Scientist: The target is a bacterial ribosome hibernation promoting factor, and the site is a patch of strands and loops in its C-terminal region.

The target sequence is: MLKIRTGGQVKVVVKNFKLTAAFEKHVHSKMDSIEKTFSLTDVTITVSREKTSSTAQFLGRETHGATVKIRCSAPDAYAAVDKLRNLCKEKFARIKEKQSSKRRTAEVIPEPPKERIIKMRVSPMSRQEATDKMTSRNYNFWLFVDRESGIFTALYRKENGEMAVAHPVFDE

The starting 63-residue minibinder is: SLNSKEYKKLFKFFHKQLAKQFKKQGIKPSKEKQRQITEAVVEPIIRAYKKKIIDFEIVIIFN

The two are predicted to dock like this:
């Protein structure tokens, strides 16, 4: 099923329990400071409930494109999120320290999880905006509604490397 | 509404683009899985066109 979303800096996903407004607010209150402090993008917090414990996972990207994944467990979902926040603060503070030093060896960040292959918001934008988004995500195509024409449009890269435009809907 | 000729054009286009993207990411889905994912992209586009929806999100998850 396709879901329509507007904005949102931190996405919250729950498994094996119902996402309540109170829990969602708790996650945002704990994690929004991490996003702001460390200038993160594409942050997803996943919380799973088991019989006797809960697991919380942070997945996010730094401004320089590196991916960070942090996971922890606790007796309940609220505690797991609290613990995750503390681990994220420590990890990102250490990363910021390394990035400010020119003597450090480049640290390899683990590859992103395989559970999300493509995430693309189809919305009104100019062709230049679509080009920028396609390039920044390293996608070979980008779907959007061309703001000038109002038409569903696909931007893609041809085999010769040139950018091209296709209209995946049809002529009158 | 779209006819089968137009559906086939959309399917062929997105099948090709998704295959290129999966290769770039080092993922080789089965032939049947590739077909299923392509349909999952094309169907929302057709619905959005028919209902004049201009802002939606496509998320593809590969297990």
């Amino acid at each position: 099923m396709l879901k329509i979303r507007t904005g949102g800096q931190v996405k919250v996903v729950v498994k094996n329990f119902k996402l309540t407004a109170a829990f969602e607010k708790h996650v945002h209150s704990k994690m929004d400071s991490i996003e702001k402090t460390f200038s993160l993008t594409d942050v997803t917090i996943t919380v799973s409930r088991e019989k006797t414990s809960s697991t919380a996972q942070f997945l996010g990207r730094e401004t320089h494109g590196a991916t960070v994944k942090i996971r922890c467990s606790a007796p309940d979902a609220y505690a797991a999120v609290d613990k995750l926040r503390n681990l994220c603060k420590e990890k990102f503070a250490r990363i910021k320290e390394k990035q400010s030093s020119k003597r450090r060896t480049a640290e390899v960040i683990p590859e992103p999880p395989k559970e999300r292959i493509i995430k693309m918001r189809v919305s009104p934008m100019s062709r230049q905006e679509a080009t920028d988004k396609m390039t920044s995500r390293n996608y070979n195509f980008w779907l959007f509604v061309d703001r000038e024409s109002g038409i569903f449009t696909a931007l893609y890269r041809k085999e010769n490397g040139e950018m091209a435009v296709a209209h995946p809907v049809f002529d009158e | 509404s779209l006819n089968s000729k137009e559906y086939k054009k959309l399917f062929k286009f997105f099948h090709k683009q998704l295959a290129k993207q999966f290769k770039k990411q080092g993922i080789k889905p089965s032939k049947e899985k590739q077909r299923q994912i392509t349909e999952a992209v094309v169907e929302p586009i057709i619905r959005a066109y028919k209902k004049k929806i201009i802002d939606f999100e496509i998320v593809i998850i590969f297990n």

How do they meet?

Colleague: The binder's first helix covers a hydrophobic surface around target Phe141, Leu143 and Tyr156, while its strand pairs with target Ile118, Met120 and Val122. All structures and outcomes here are computed predictions, untested by experiment. Each step mutates the baseline, meaning the best binder so far.

Scientist: What does p.Lys24Asn+p.Phe62Gln do?

Colleague: The modelled interface deteriorates, so the baseline stays. Binder Lys24, in the first helix, hydrogen-bonds to the backbone of target Asn138, which a shorter asparagine may not reach. Binder Phe62, in the strand, only grazes the target. The variant has no reliable pose, so its new contacts are unknown.

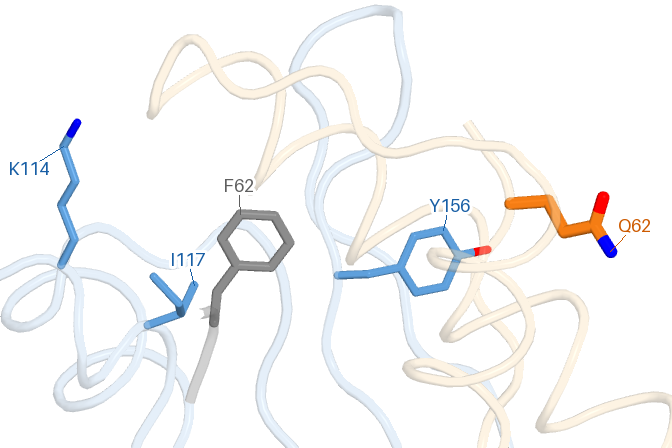
Binder p.Phe62Gln, with the old side chain gray and the new one orange, is shown with target Lys114, Ile117 and Tyr156 in blue. In every panel, a dashed line is a polar contact in that particular model; the description keeps to bonds found in a majority of the models.

Scientist: And p.Lys20Phe+p.Tyr49Arg?

Colleague: The predicted effect is positive, and both mutations enter the baseline. In the first helix, binder Phe20 keeps lysine's contact with target Asn140 and adds Glu159. In the second, binder Arg49 still meets target Phe152 but trades Val169 for Phe170. The pose shifts, and binder Phe62 gains a backbone hydrogen bond with target Glu115. Either mutation could be responsible.

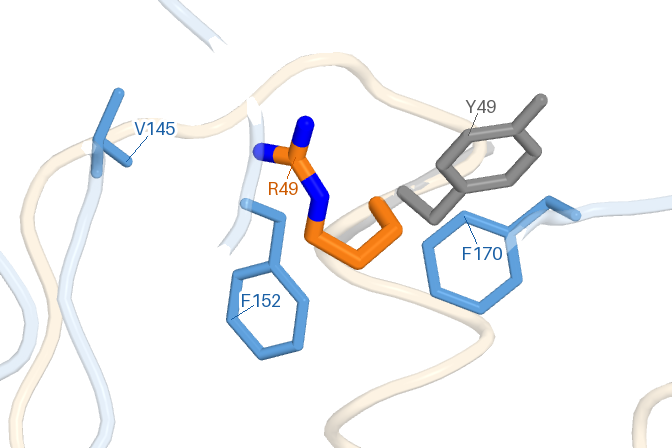
Binder p.Tyr49Arg is shown with target Val145, Phe152 and Phe170.

Scientist: How does p.Phe56Arg+p.Glu57Lys fare?

Colleague: It underperforms badly in silico and is dropped. In the strand, binder Phe56 nestles against target Leu2, Ile4 and Val122, while binder Glu57 lies against target Lys119. No dependable pose emerges, but positive charges plausibly suit neither a hydrophobic patch nor a neighboring lysine.

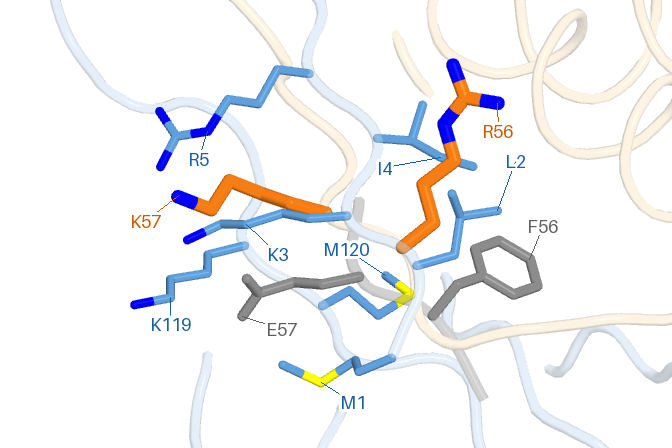
Binder p.Phe56Arg+p.Glu57Lys appears with target Leu2, Ile4, Arg5 and Lys119.

Scientist: What about p.Ile45Met+p.Ile61Arg?

Colleague: That is computed to be strongly unfavorable, leaving the baseline unchanged. Binder Ile45, in the second helix, rests on target Phe152, whereas binder Ile61 hardly touches the target. The variant cannot be placed confidently. Methionine may fit less snugly, or losing a beta-branched isoleucine may weaken the strand.

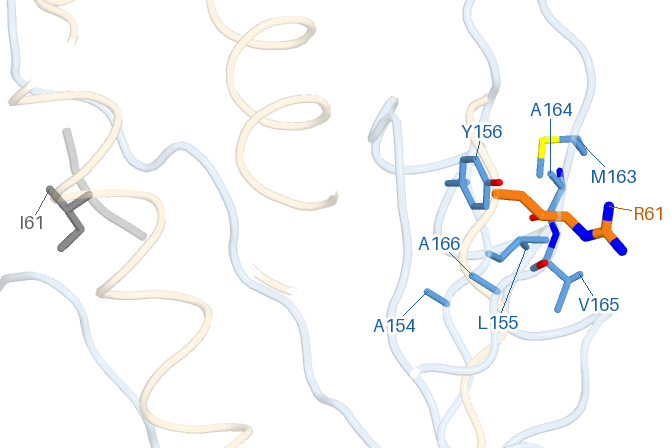
Binder p.Ile61Arg is drawn with target Ala154, Tyr156 and Ala166.

Scientist: What happens with p.Gln25Arg+p.Ile27Val?

Colleague: The modelled interface deteriorates sharply, and neither is kept. Binder Gln25, in the first helix, and Ile27, in the following loop, both touch target Ile117. Adding charge while shortening a hydrophobic side chain might loosen that packing, though there is no trustworthy pose to check.

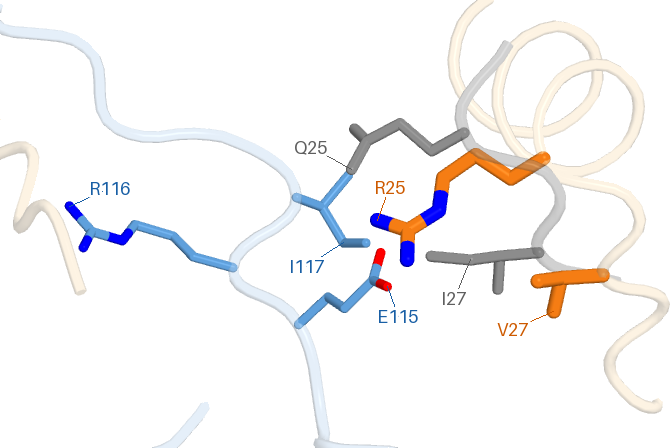
Binder p.Gln25Arg+p.Ile27Val is shown with target Glu115, Arg116 and Ile117.

Scientist: And p.Phe20Gln+p.Ile60Gln?

Colleague: The predicted effect is strongly negative, so the baseline holds. Binder Ile60 meets target Ile117 and Ile118 through both packing and backbone hydrogen bonds, and polar glutamine probably suits those neighbors poorly. The binder also loses the ring lying against target Asn140 and Glu159. Its new placement is uncertain.

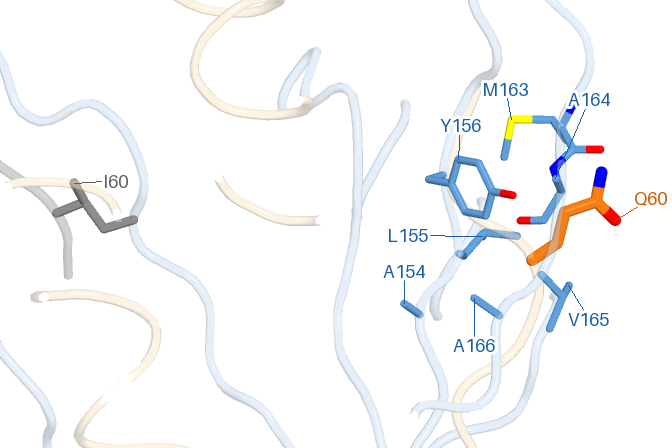
Binder p.Ile60Gln appears with target Ala154, Tyr156 and Met163.

Scientist: What comes of p.Glu6Arg+p.Ile45Phe?

Colleague: It underperforms by a wide margin in silico and is discarded. Binder Glu6, early in the first helix, touches target Val169, and arginine reverses its charge. Phenylalanine may be too bulky where binder Ile45 meets target Phe152. Without a credible pose, both explanations are tentative.

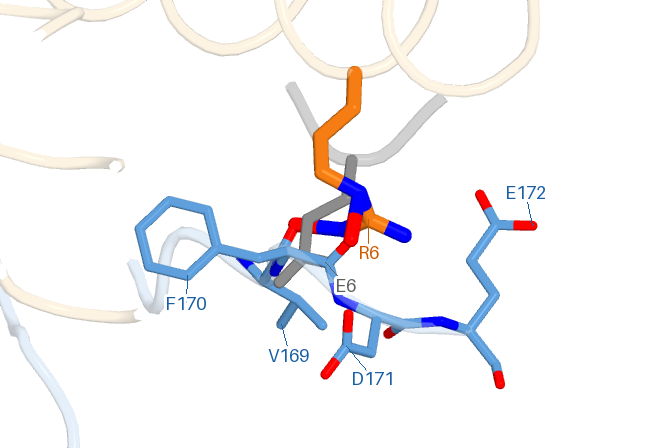
Binder p.Glu6Arg is drawn with target Val169, Phe170, Asp171 and Glu172.

Scientist: How about p.Glu6Lys+p.Ile60Pro?

Colleague: This step is computed to be highly unfavorable and is not retained. The charge beside target Val169 is reversed again. Proline also lacks the amide hydrogen that binder Ile60 can donate, so it likely disrupts pairing with target Ile117 and Ile118. The variant's contacts remain unresolved.

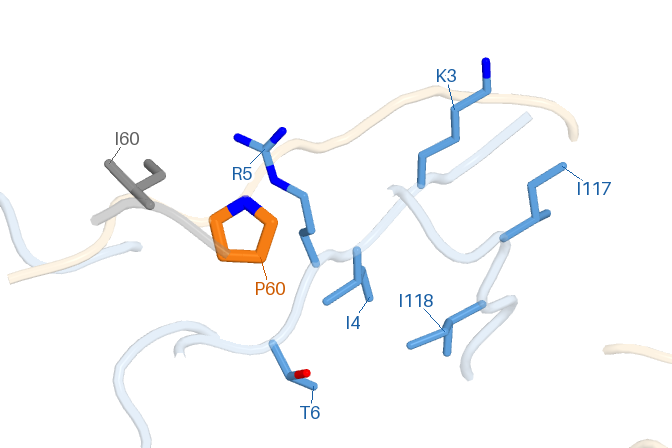
Binder p.Ile60Pro is shown with target Ile4, Ile117 and Ile118.

Scientist: What does p.Ile45Tyr+p.Phe56Trp give?

Colleague: A large deterioration of the modelled interface, so the baseline stands. Binder Ile45 sits against target Phe152, and binder Phe56 against target Leu2, Ile4 and Val122. Both replacements are bigger, suggesting crowding, although no convincing pose confirms it.

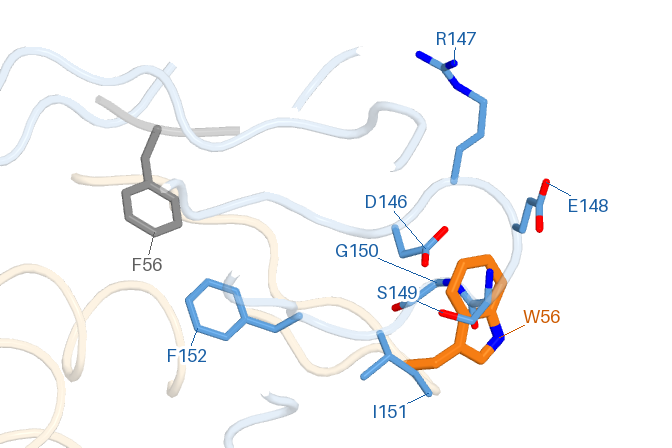
Binder p.Phe56Trp appears with target Gly150, Ile151 and Phe152.

Scientist: And p.Gln21Asp+p.Arg49Asn?

Colleague: The predicted effect is very negative, and both are set aside. In the first helix, binder Gln21 contacts target Ile118 and Tyr139 and hydrogen-bonds to the Asn140 backbone. Binder Arg49 lies along target Phe152 and Phe170. The new pose is unclear, but shorter side chains may not reach these partners.

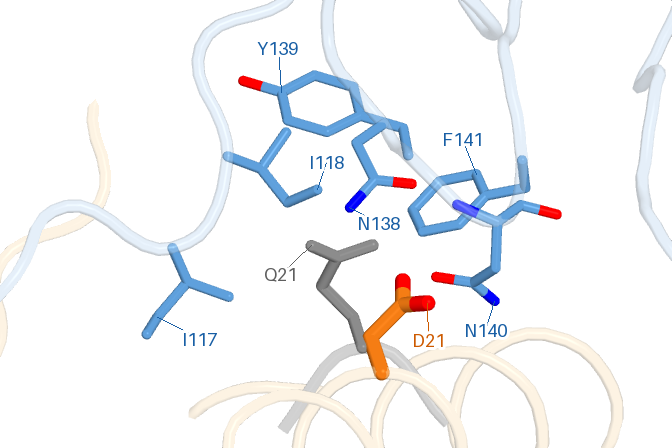
Binder p.Gln21Asp is drawn with target Ile118, Tyr139 and Asn140.

Scientist: How does p.Lys9Arg+p.Ile54Tyr fare?

Colleague: It outperforms the baseline in silico and replaces it. Binder Lys9, in the first helix, has no stable partner, whereas arginine reaches target Phe170. In the loop before the strand, binder Tyr54 keeps isoleucine's contact with target Val145 and exchanges Pro124 for Phe152. Binder Arg49 meanwhile leaves target Phe152 and gains Val169. Flat side chains may suit these aromatic partners, but neither mutation is isolated.

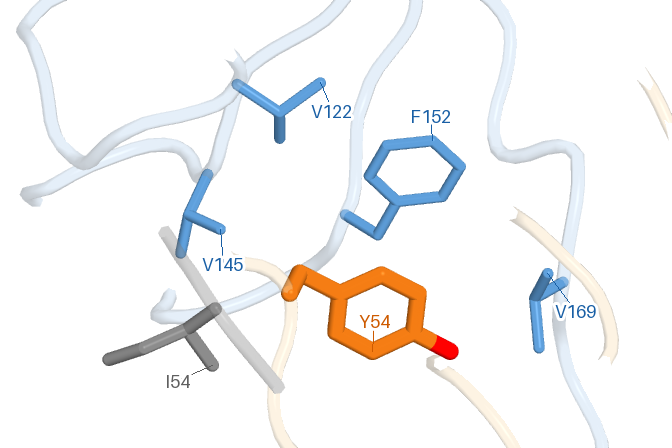
Binder p.Ile54Tyr is shown with target Val122, Val145, Phe152 and Val169.

Scientist: What about p.Glu57Phe+p.Ile60Phe?

Colleague: The modelled interface deteriorates greatly, so neither carries forward. Binder Glu57 lies against target Lys119 and Arg121, where its negative charge is probably useful. A ring replacing binder Ile60 could also crowd target Ile117 and Ile118. The variant has no well-defined placement.

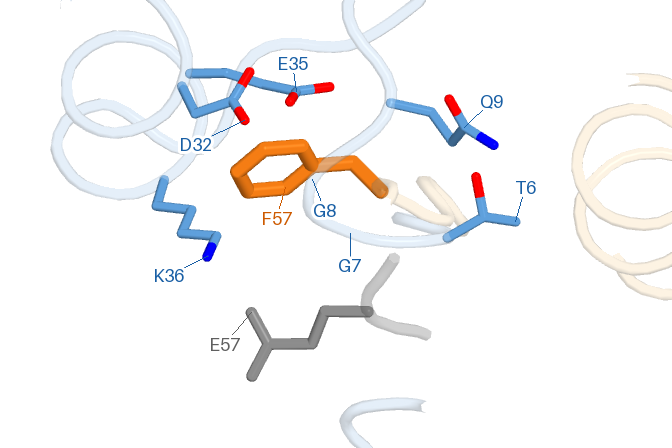
Binder p.Glu57Phe appears with target Thr6, Gly7 and Gln9.

Scientist: And p.Tyr54Gln+p.Phe62Tyr?

Colleague: That pair is computed to be strongly unfavorable and is dropped. Binder Gln54 retains target Val145 but loses Phe152. Binder Tyr62 keeps phenylalanine's backbone bond with target Glu115 and its packing against Ile117. The pose shifts, and binder Ile27 loses target Ile117. Lost aromatic packing is a plausible cause, though the added hydroxyl may matter too.

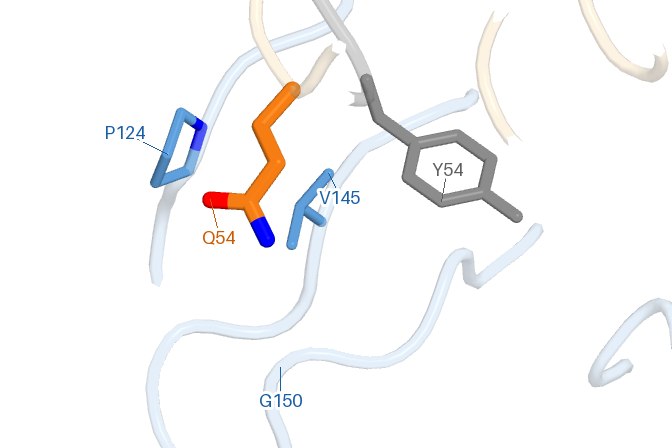
Binder p.Tyr54Gln is drawn with target Pro124, Val145 and Gly150.

Scientist: What happens with p.Arg9Lys+p.Glu57Gln?

Colleague: It underperforms severely in silico, and the baseline remains. Binder Arg9, which touches target Phe170, reverts to lysine, while glutamine removes the negative charge near target Lys119 and Arg121. No reliable pose results. Since earlier baselines tolerate Lys9, suspicion falls on the lost charge, without proof.

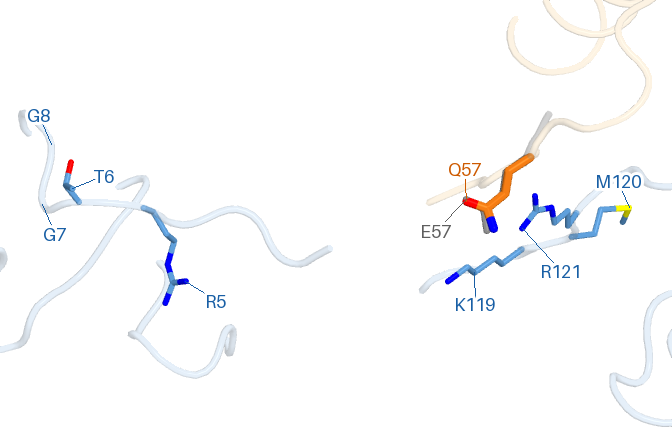
Binder p.Glu57Gln is shown with target Arg5, Lys119 and Arg121.

Scientist: How about p.Arg9Tyr+p.Phe14Tyr?

Colleague: The predicted effect is large and negative, so neither stays. Binder Phe14, in the first helix, presses against target Phe141 and Leu143, where burying a hydroxyl could be costly. Tyrosine might also fit worse than binder Arg9 beside target Phe170. The pose is too uncertain to tell.

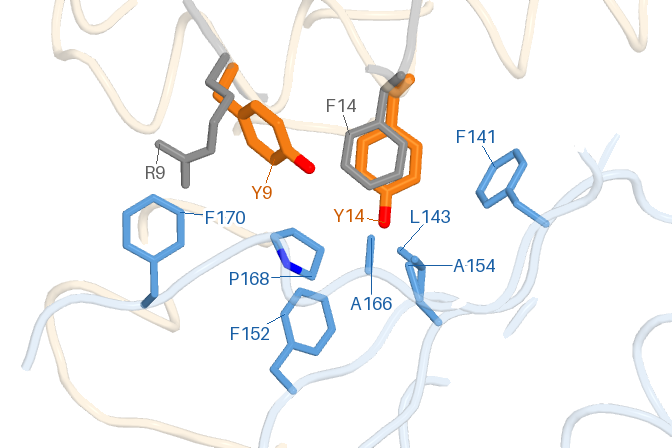
Binder p.Arg9Tyr+p.Phe14Tyr appears with target Phe141, Leu143, Pro168 and Phe170.

Scientist: What does p.Glu6Gln+p.Phe62His do?

Colleague: The modelled interface improves, and both join the baseline. Binder Glu6 only brushes target Val169, and glutamine has no consistent contact, so contacts say little there. Binder His62 preserves the bond with target Glu115 and the packing against Ile117, adding Met1 and Leu2. Binder Phe22, Ile27 and Pro29 also gain target Leu2. Perhaps the smaller, more polar ring accommodates the target's N-terminus.

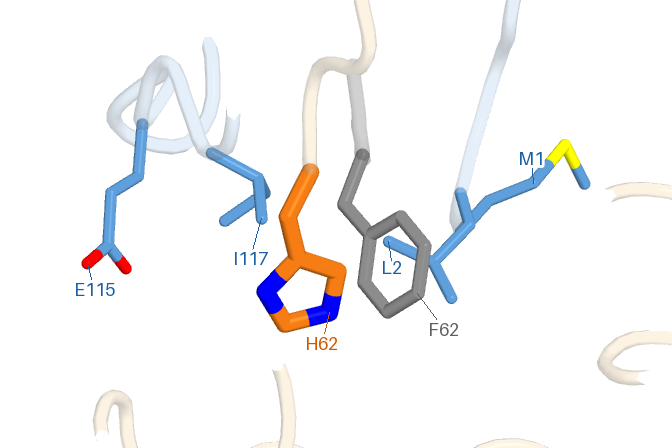
Binder p.Phe62His is drawn with target Met1, Leu2, Glu115 and Ile117.

Scientist: Which design is best overall?

Colleague: This baseline, carrying p.Glu6Gln+p.Lys9Arg+p.Lys20Phe+p.Tyr49Arg+p.Ile54Tyr+p.Phe62His. It far outperforms the start in silico, with a confidently predicted interface.

Its sequence is: SLNSKQYKRLFKFFHKQLAFQFKKQGIKPSKEKQRQITEAVVEPIIRARKKKIYDFEIVIIHN

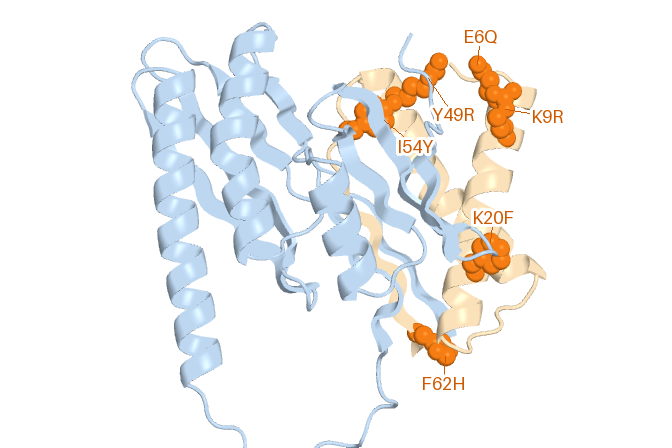
The whole complex shows the target in pale blue and the binder in pale orange, with side chains that differ from the start as orange spheres.

Scientist: So what does this target want from a binder?

Colleague: The predictions favor a binder strand paired on both edges, with the target's N-terminal strand on one side and target Glu115 to Val122 on the other. Along it, they favor hydrophobic Phe56 and Ile60, His62 near the end, and acidic Glu57. In the best model, binder Glu57 and nearby Asp55 form salt bridges with target Arg5 and Arg121, respectively.

They also favor binder Phe13, Phe14 and Leu18 over the hydrophobic sheet, binder Phe20 and the hydrogen-bonding Gln21 beside target Asn140, binder Ile45 and aromatic Tyr54 against target Phe152, and a long binder Arg49 reaching target Phe170.

They disfavor variants that enlarge binder Ile45, remove the charge of Glu57, shorten Gln21, or replace Phe56 or Ile60 with polar or bulkier residues, as well as proline within the strand. Because the mutations come in pairs, each single-position preference remains an inference.